Substitutions in a minibinder against a transglutaminase-like protein

The target was a transglutaminase-like domain-containing protein from Enterobacterales, possibly a single domain of it, with this sequence: MKNLINDVATEARALLNGILADCDTDDTTGTCLFASLLLARLAHSKGLLAVIRGGDGKADGGLFTIHGGYGHYWCEISINDELHIVDISADQFGFEGVIVKSINEAEGWPRYIPGNQDVVNAGVEELFNHGY

The starting design was a 66-residue minibinder: ETLIKLARIYIKAMRAGITDRAELRAKIRELVDEYKAEDPDFTESDDELIDIVVRFVLRSLRNPHL

Structure prediction before any mutation:
């Protein structure tokens, strides 16, 4: 079951890499909402529950490093009620291109703090209102 | 499929570095037209797609990591 989340994350990152290559870049800066949507849709197609989280890197959640906070989007994906943080675009901050970590064993960097879900959902709904 | 197409248009528009709204819309329309020529099954409304991409590019200018 953990291998399924890793497989989904790896497949989603491969899709993102293809998009970036078509755009003549390997830089994931600015892509995290689209990356999270790709990941969530792929997870759902495999029967997994995925929720998109995010924050502004300031007072309303985000991705945090020893250098400070950053605005970011990522997914929480669950198997058997075990939540995992899954992020396919943290390489823009110098981390691995695919991060899968249990929410219950949040050790080290980066740290993920969910912000206001209504704000995150508004961004997602803007895309879904047009068939995405 | 459609999300992938939208992401490609967005990334190309974002990389263009255009901050003027009218120039940005024109660039995005060009990208949409190119994509429709390659994929005849792409049926998204041009104006709706362009408006979405404009909003996301302008948002990225205010917060480049989102």
């Amino acid at each position: 079951m953990k291998n399924l989340i890793n497989d989904v994350a790896t497949e989603a990152r491969a899709l993102l890499n293809g998009i970036l290559a078509d755009c003549d870049t390997d830089d994931t800066t600015g892509t995290c909402l689209f990356a999270s949507l790709l990941l969530a849709r792929l997870a759902h197609s495999k029967g997994l529950l995925a929720v998109i989280r995010g924050g502004d890197g300031k007072a309303d959640g985000g991705l945090f490093t020893i250098h400070g906070g950053y605005g970011h989007y990522w997914c929480e994906i669950s198997i058997n009620d075990e939540l995992h943080i899954v992020d396919i675009s943290a390489d823009q901050f110098g981390f691995e291109g695919v991060i899968v970590k249990s929410i219950n064993e949040a050790e080290g960097w980066p740290r993920y703090i969910p912000g206001n879900q209504d704000v995150v959902n508004a961004g997602v709904e803007e895309l879904f209102n047009h068939g995405y | 499929e459609t999300l992938i197409k939208l992401a490609r248009i967005y990334i190309k528009a974002m990389r263009a570095g255009i901050t003027d709204r009218a120039e940005l819309r024109a660039k995005i329309r060009e990208l949409v037209d190119e994509y429709k020529a390659e994929d005849p099954d792409f049926t998204e409304s041009d104006d709706e797609l362009i408006d979405i991409v404009v909003r996301f590019v302008l948002r990225s200018l205010r917060n480049p990591h989102l």

Structures and binding effects alike were predicted by computation, with no experimental measurements.

The site on the target centred on a hydrophobic helical surface formed by I19, L33, F34, L37 and L38. Around it lay D22, C23, a loop exposing the backbone of G30, an aromatic patch including Y70, Y73 and F93, and the C-terminal stretch from E126 to Y132. The binder met this site with its first helix, its third helix and its tail. The starting design served as the first lead, and each candidate was made from the current lead and compared with it.

The first candidate, A7L in the binder's first helix, was predicted to be neutral. Alanine rested against the target's I19 and F34, and leucine reached the same partners. The larger side chain fitted, but brought no clear advantage despite small contact gains elsewhere, so alanine stayed.

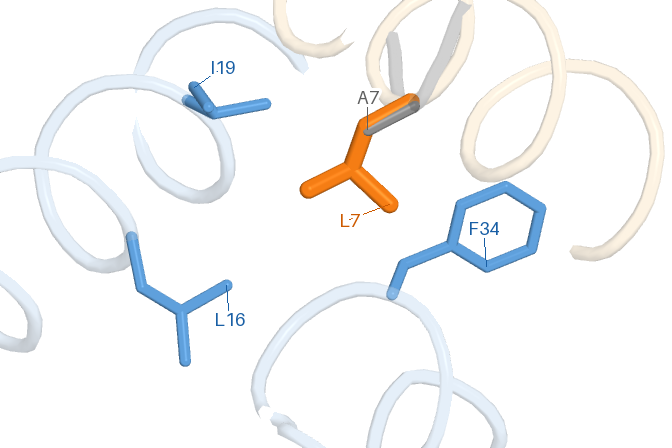
A7L is shown with the old side chain in gray, the new one in orange and target residues L16, I19 and F34 in blue. Throughout, dashed lines are the polar contacts of just the one model drawn; the text follows the consensus of the predictions, so the two can differ.

F56L, in the third helix, was predicted to be tolerated. Phenylalanine lay against the target's L33 and L127, whereas leucine met F34 instead. One set of hydrophobic contacts appeared to stand in for another, and the lead did not change.

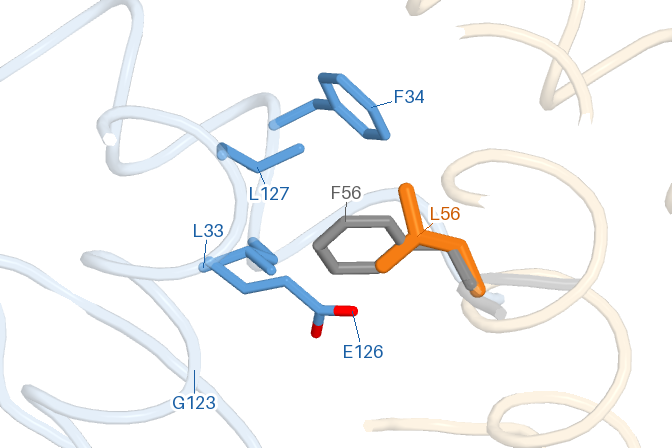
F56L is shown with target residues L33, F34, G123, E126 and L127.

R8Y/Y10V/R55Y, spanning the first and third helices, was predicted to bind far worse. In the lead, the binder's R8 and R55 formed salt bridges with the target's D22 and E126, while its Y10 leaned on target F34 and hydrogen-bonded to the backbone of G30. The candidate could not be placed reliably on the target, so its new contacts were unknown. Losing both charge pairs and an aromatic anchor plausibly explained the result, but no single substitution could be blamed.

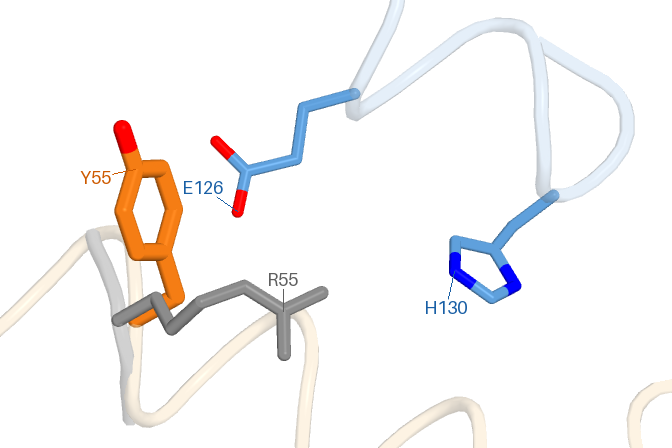
R55Y is shown with target residues E126 and H130, with the variant laid onto the earlier design's pose.

Y10F came out level in the prediction and was not kept. This first-helix substitution removed the hydroxyl, and with it the hydrogen bond to the target's G30, while the ring still met F34. That suggested the hydrogen bond was dispensable as long as the aromatic contact remained.

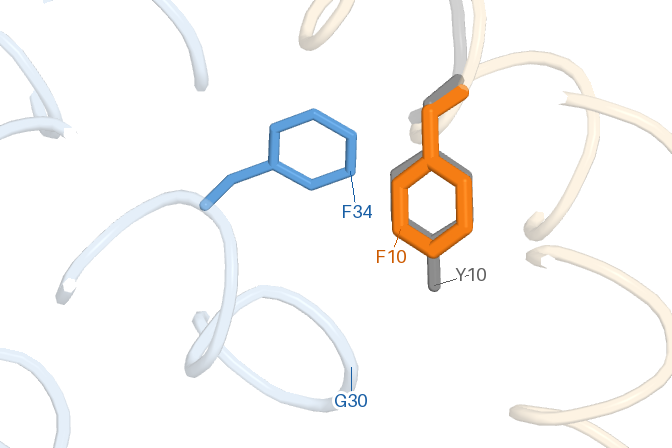
Y10F appears beside target residues G30 and F34.

L6K, also in the first helix, made no appreciable difference in silico. Leucine touched the target's F34 and Y132. Lysine kept the F34 contact and exchanged the other for a hydrogen bond to the backbone of target L127. Its long carbon chain probably did part of leucine's job while its amine found a polar partner. The lead retained leucine.

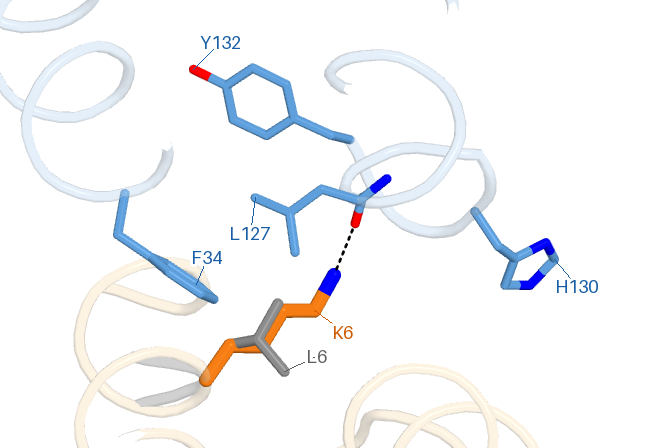
L6K is shown among target residues F34, L127, H130 and Y132.

T2D, in the binder's N-terminal loop, was predicted to be neutral. Threonine sat against the target's Y132, while aspartate only grazed G131 and Y132. Loosening this peripheral contact seemed to cost little, and the starting design remained the lead.

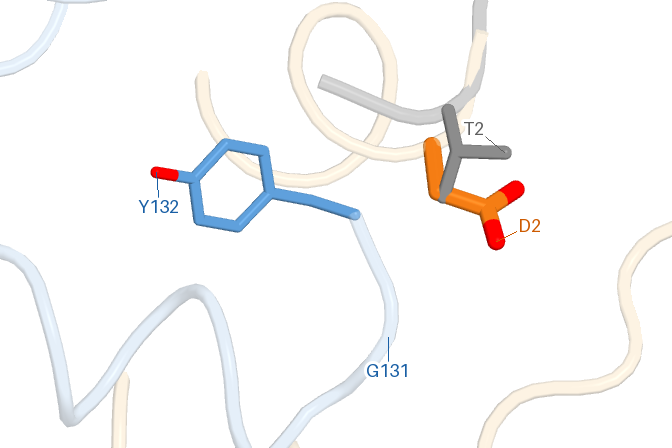
T2D appears next to target residues G131 and Y132.

E1N came out ahead in the prediction and became the current lead. Neither glutamate nor asparagine made a lasting target contact from this terminal position, although the binder's L3 gained one with the target's R41. Removing a negative charge may have altered how the N-terminus settled, but the contacts offered no direct explanation.

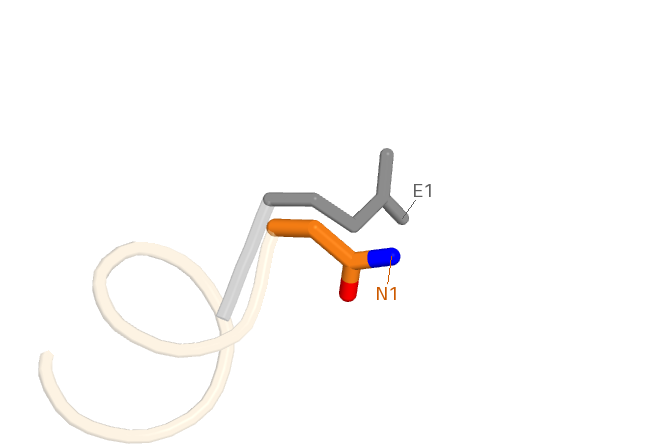
E1N is shown alone, with no target residue close enough to be drawn.

A7L, now made alongside N1, was again predicted to be tolerated without benefit. Leucine met the target's I19 and F34, as alanine had. Elsewhere, the binder's F56 gained contact with target F34 while its L3 lost it, which looked like a redistribution of packing. Alanine was retained.

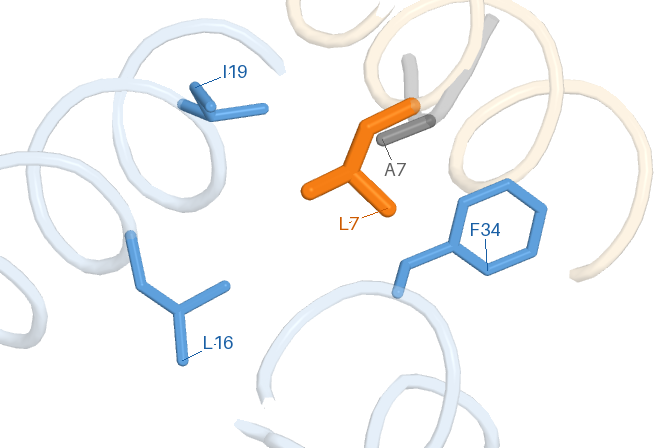
A7L is drawn with target residues L16, I19 and F34.

E38R, in the binder's second helix, was predicted to bind about as well as the current lead and was set aside. Neither side chain engaged the target consistently, which probably explained why even a charge reversal mattered so little.

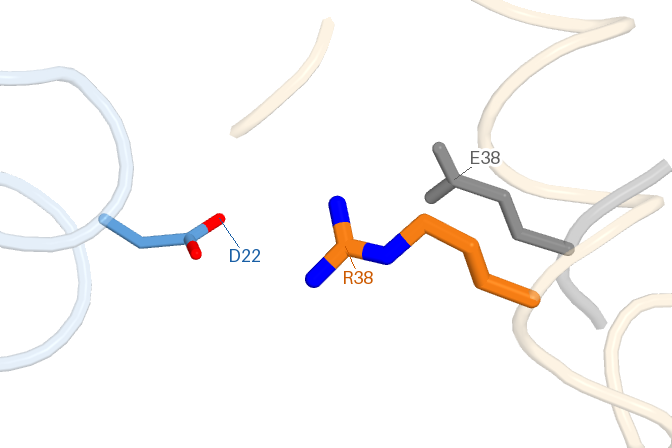
E38R is shown with target residue D22.

R55M, in the third helix, came out even in the prediction. The salt bridge to the target's E126 gave way to simple packing against that residue, and the binder's E48 lost its packing against target H130. Arginine stayed, but this charge pair did not appear essential by itself.

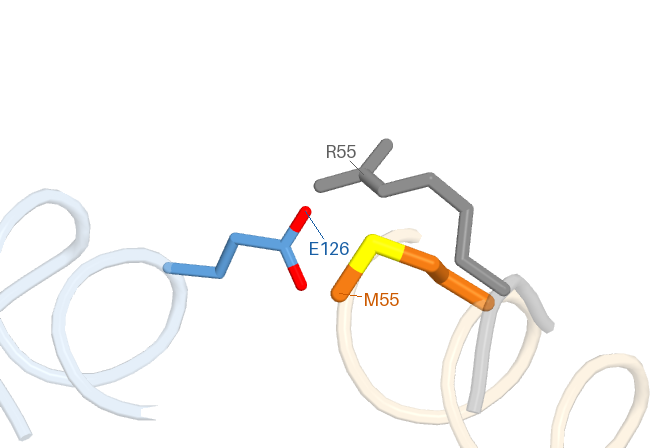
R55M appears beside target residue E126.

A7W was predicted to be deleterious. Where alanine touched only the target's I19 and F34, tryptophan also reached L16, T31, A35 and L38, while the binder's L3 lost its contact with L38. Since leucine had been tolerated here, the likely problem was size: the bulky indole may have crowded the first helix out of its preferred position, despite touching more of the target.

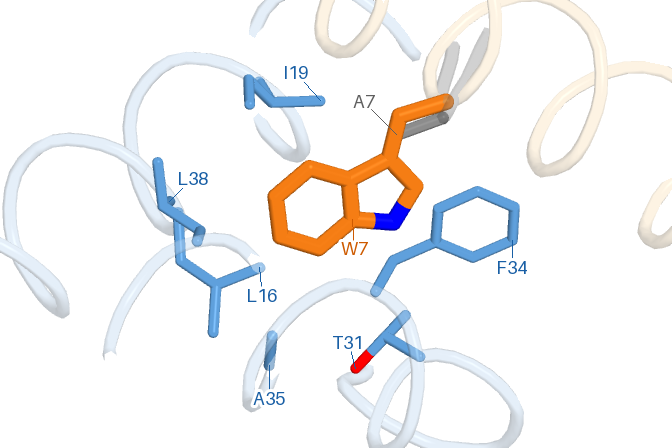
A7W is shown among target residues L16, I19, T31, F34, A35 and L38.

E44D, in the loop before the third helix, was predicted to be neutral and was not adopted. Glutamate reached the target's Y132, whereas the shorter aspartate had no regular partner. That contact apparently contributed little.

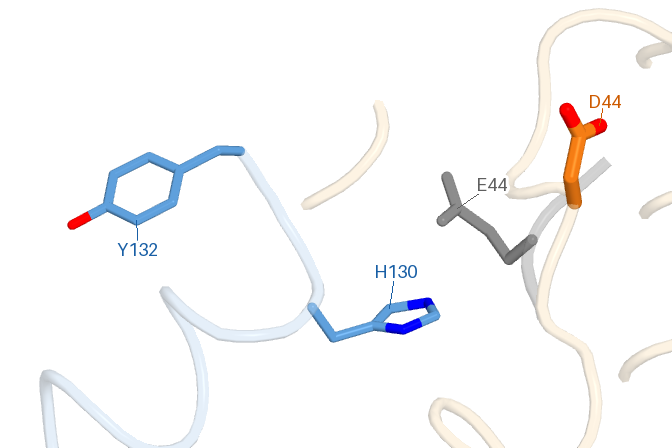
E44D is drawn with target residues H130 and Y132.

T2D/S45P/F56L outperformed the current lead in silico, and all three substitutions were carried forward. The binder's D2 kept the contact with target Y132, and loop position 45 had no persistent partner as either serine or proline. Binder L56 held on to the target's L33 and L127 and added F34. Nearby, the binder's L3 gained contact with Y132, and its L49 replaced its I52 against target H130. T2D and F56L had each been neutral in the starting design, so loop stiffening by proline or a joint effect was plausible, but this candidate could not separate them.

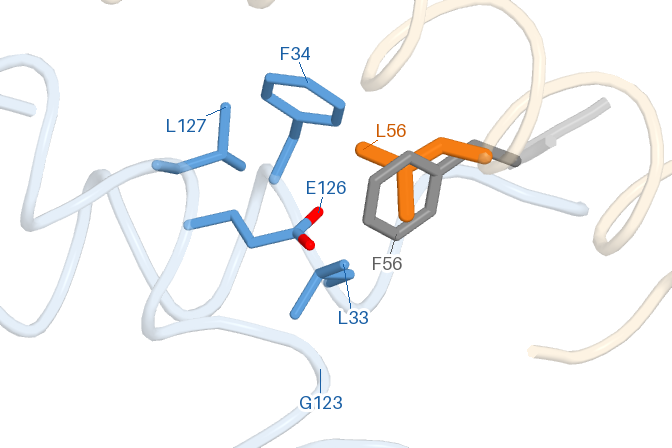
F56L is drawn among target residues L33, F34, G123, E126 and L127.

L49V, in the third helix, was predicted to be beneficial and joined the lead. Both side chains lay against the target's H130 and Y132, and the binder's L3 lost its contact with Y132. The more compact valine may have fitted beside those rings more comfortably, though the contacts themselves did not account for the gain.

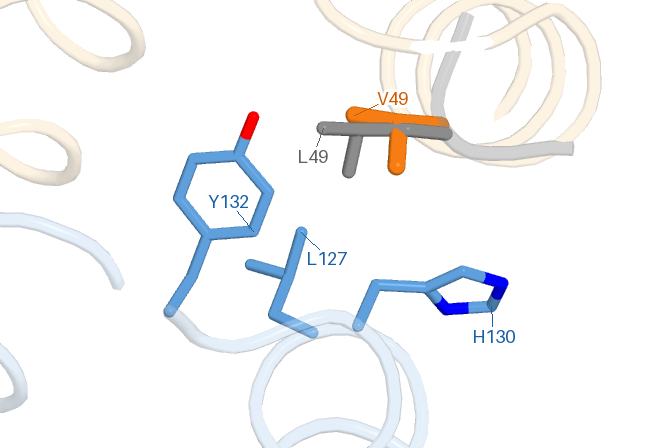
L49V is shown with target residues L127, H130 and Y132.

I4P, near the start of the first helix, was predicted to bind better and was kept. Isoleucine had touched the target's I19, whereas proline met L38. The binder's N1 now hydrogen-bonded through its backbone to target R41, bonded to the backbone of H130 and rested against G131, while binder D2 eased away from Y132. Proline is often accommodated in a helix's first turn, and here it may have steered the N-terminus toward the target.

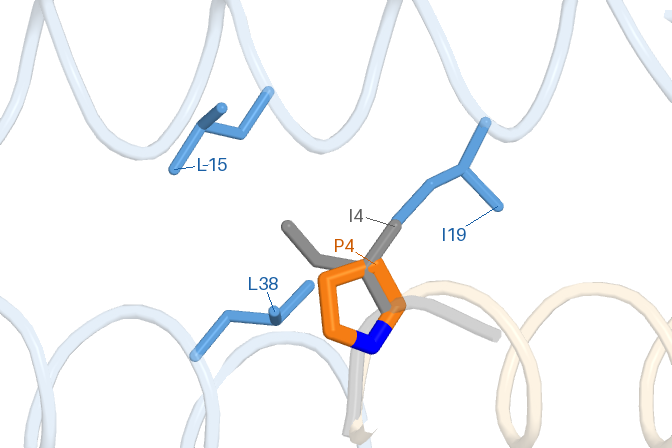
I4P appears with target residues L15, I19 and L38.

P45W came out far behind in the prediction. Both proline and tryptophan only brushed the target's Y132 from this loop position. Elsewhere, the binder's I52 gained contact with target H130, and its Y10 stopped packing against G30. These modest shifts did not explain so large a drop. The loop may have missed proline's rigidity or struggled to house a large ring.

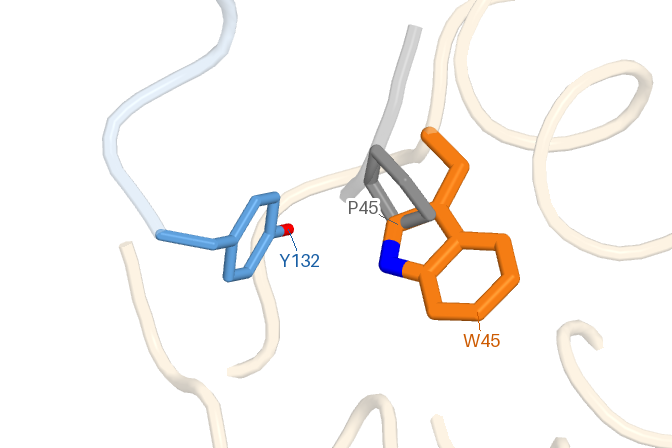
P45W is shown beside target residue Y132.

L66P, at the binder's C-terminus, was predicted to be tolerated. Leucine lay against the target's G71 and Y73, while proline made only glancing contact with those residues, C32 and H72. The binder's R59 lost its hydrogen bond to Y73, and its H65 gained packing against target Q92, perhaps in compensation. Leucine remained in the lead.

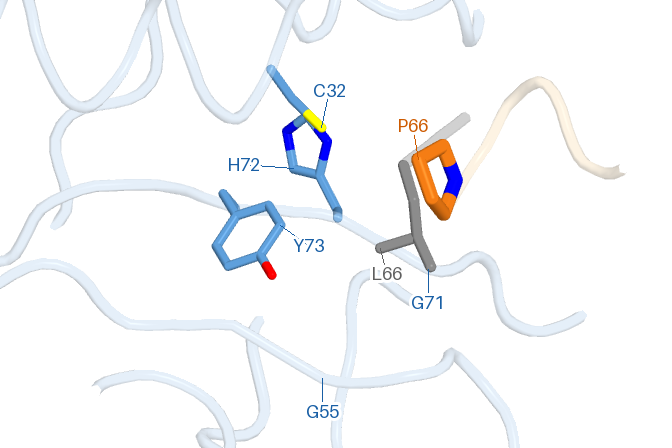
L66P is drawn with target residues C32, G55, G71, H72 and Y73.

K12H, in the first helix, performed on a par with the current lead in silico and was not retained. Both side chains touched the target's C23. Gains elsewhere, including binder I11 against target L20, may have offset losses that included the contacts of binder N1 and L3 with target R41.

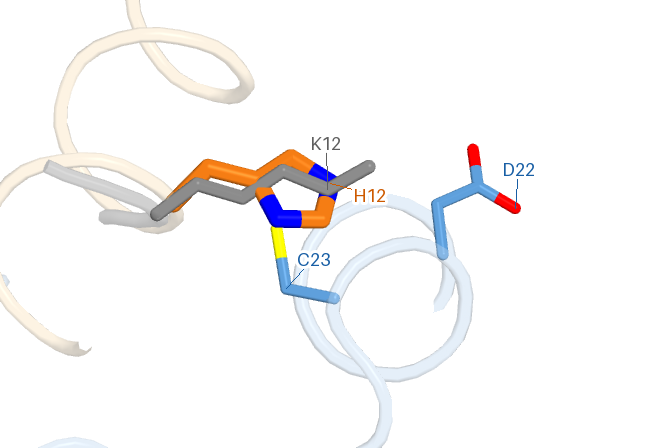
K12H appears next to target residues D22 and C23.

D2Y underperformed in silico. Aspartate had scarcely reached the target's Y132, whereas tyrosine settled against both G131 and Y132. However, the binder's N1 lost its hydrogen bonds to target R41 and H130 and its contact with G131. The ring seemed to gain its place at the expense of a more useful arrangement next door.

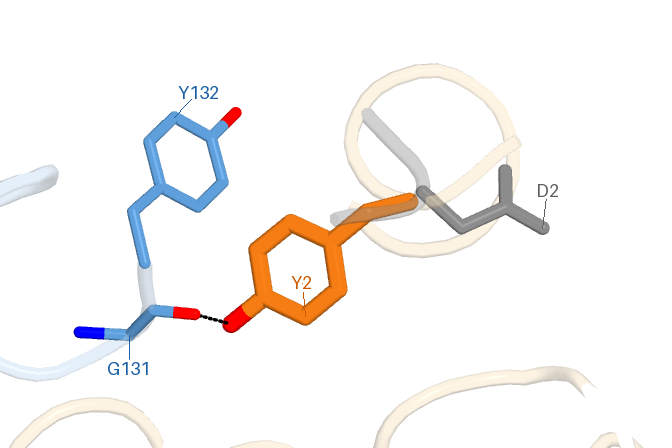
D2Y is shown with target residues G131 and Y132.

The best design overall carried E1N/T2D/I4P/S45P/L49V/F56L. It was predicted to bind far better than the starting design, with a confidently modelled interface.

Its sequence was: NDLPKLARIYIKAMRAGITDRAELRAKIRELVDEYKAEDPDFTEPDDEVIDIVVRLVLRSLRNPHL

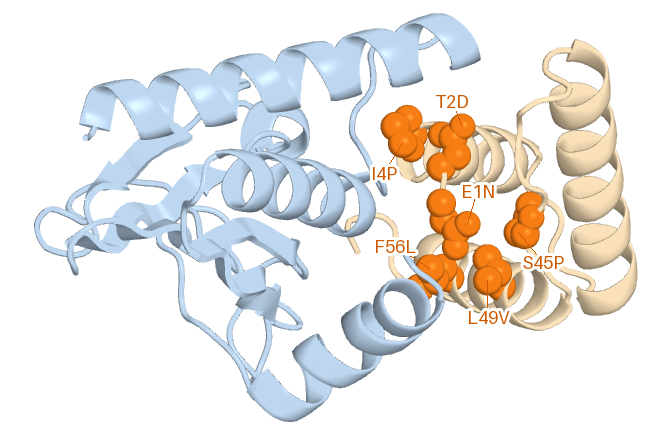
The whole final complex is shown with the target in pale blue, the binder in pale orange and the side chains that differ from the start as orange spheres.

Taken together, the predictions favored a binder that surrounded the target's F34 with hydrophobic side chains, supplied by L3, L6, A7, Y10 and L56. Binder position 7 accepted alanine or leucine, position 10 either tyrosine or phenylalanine, and position 6 even lysine. At position 49, valine was preferred to leucine against the target's H130 and Y132. Around this core, the binder's R8 and R55 paired with the target's D22 and E126, although methionine could replace R55. In the tail, binder P64 and H65 hydrogen-bonded to target G30 and Q92, but neither was varied.

The predictions also favored asparagine at binder position 1 and proline at position 4, with the N-terminus lying against the target's R41, H130 and G131, and the best design kept aspartate at 2 and proline at 45. They argued against tryptophan at 7 or 45, tyrosine at 2, and the combined R8Y/Y10V/R55Y change. On this target, compact side chains that left neighbouring contacts intact fared better in the models than added aromatic bulk.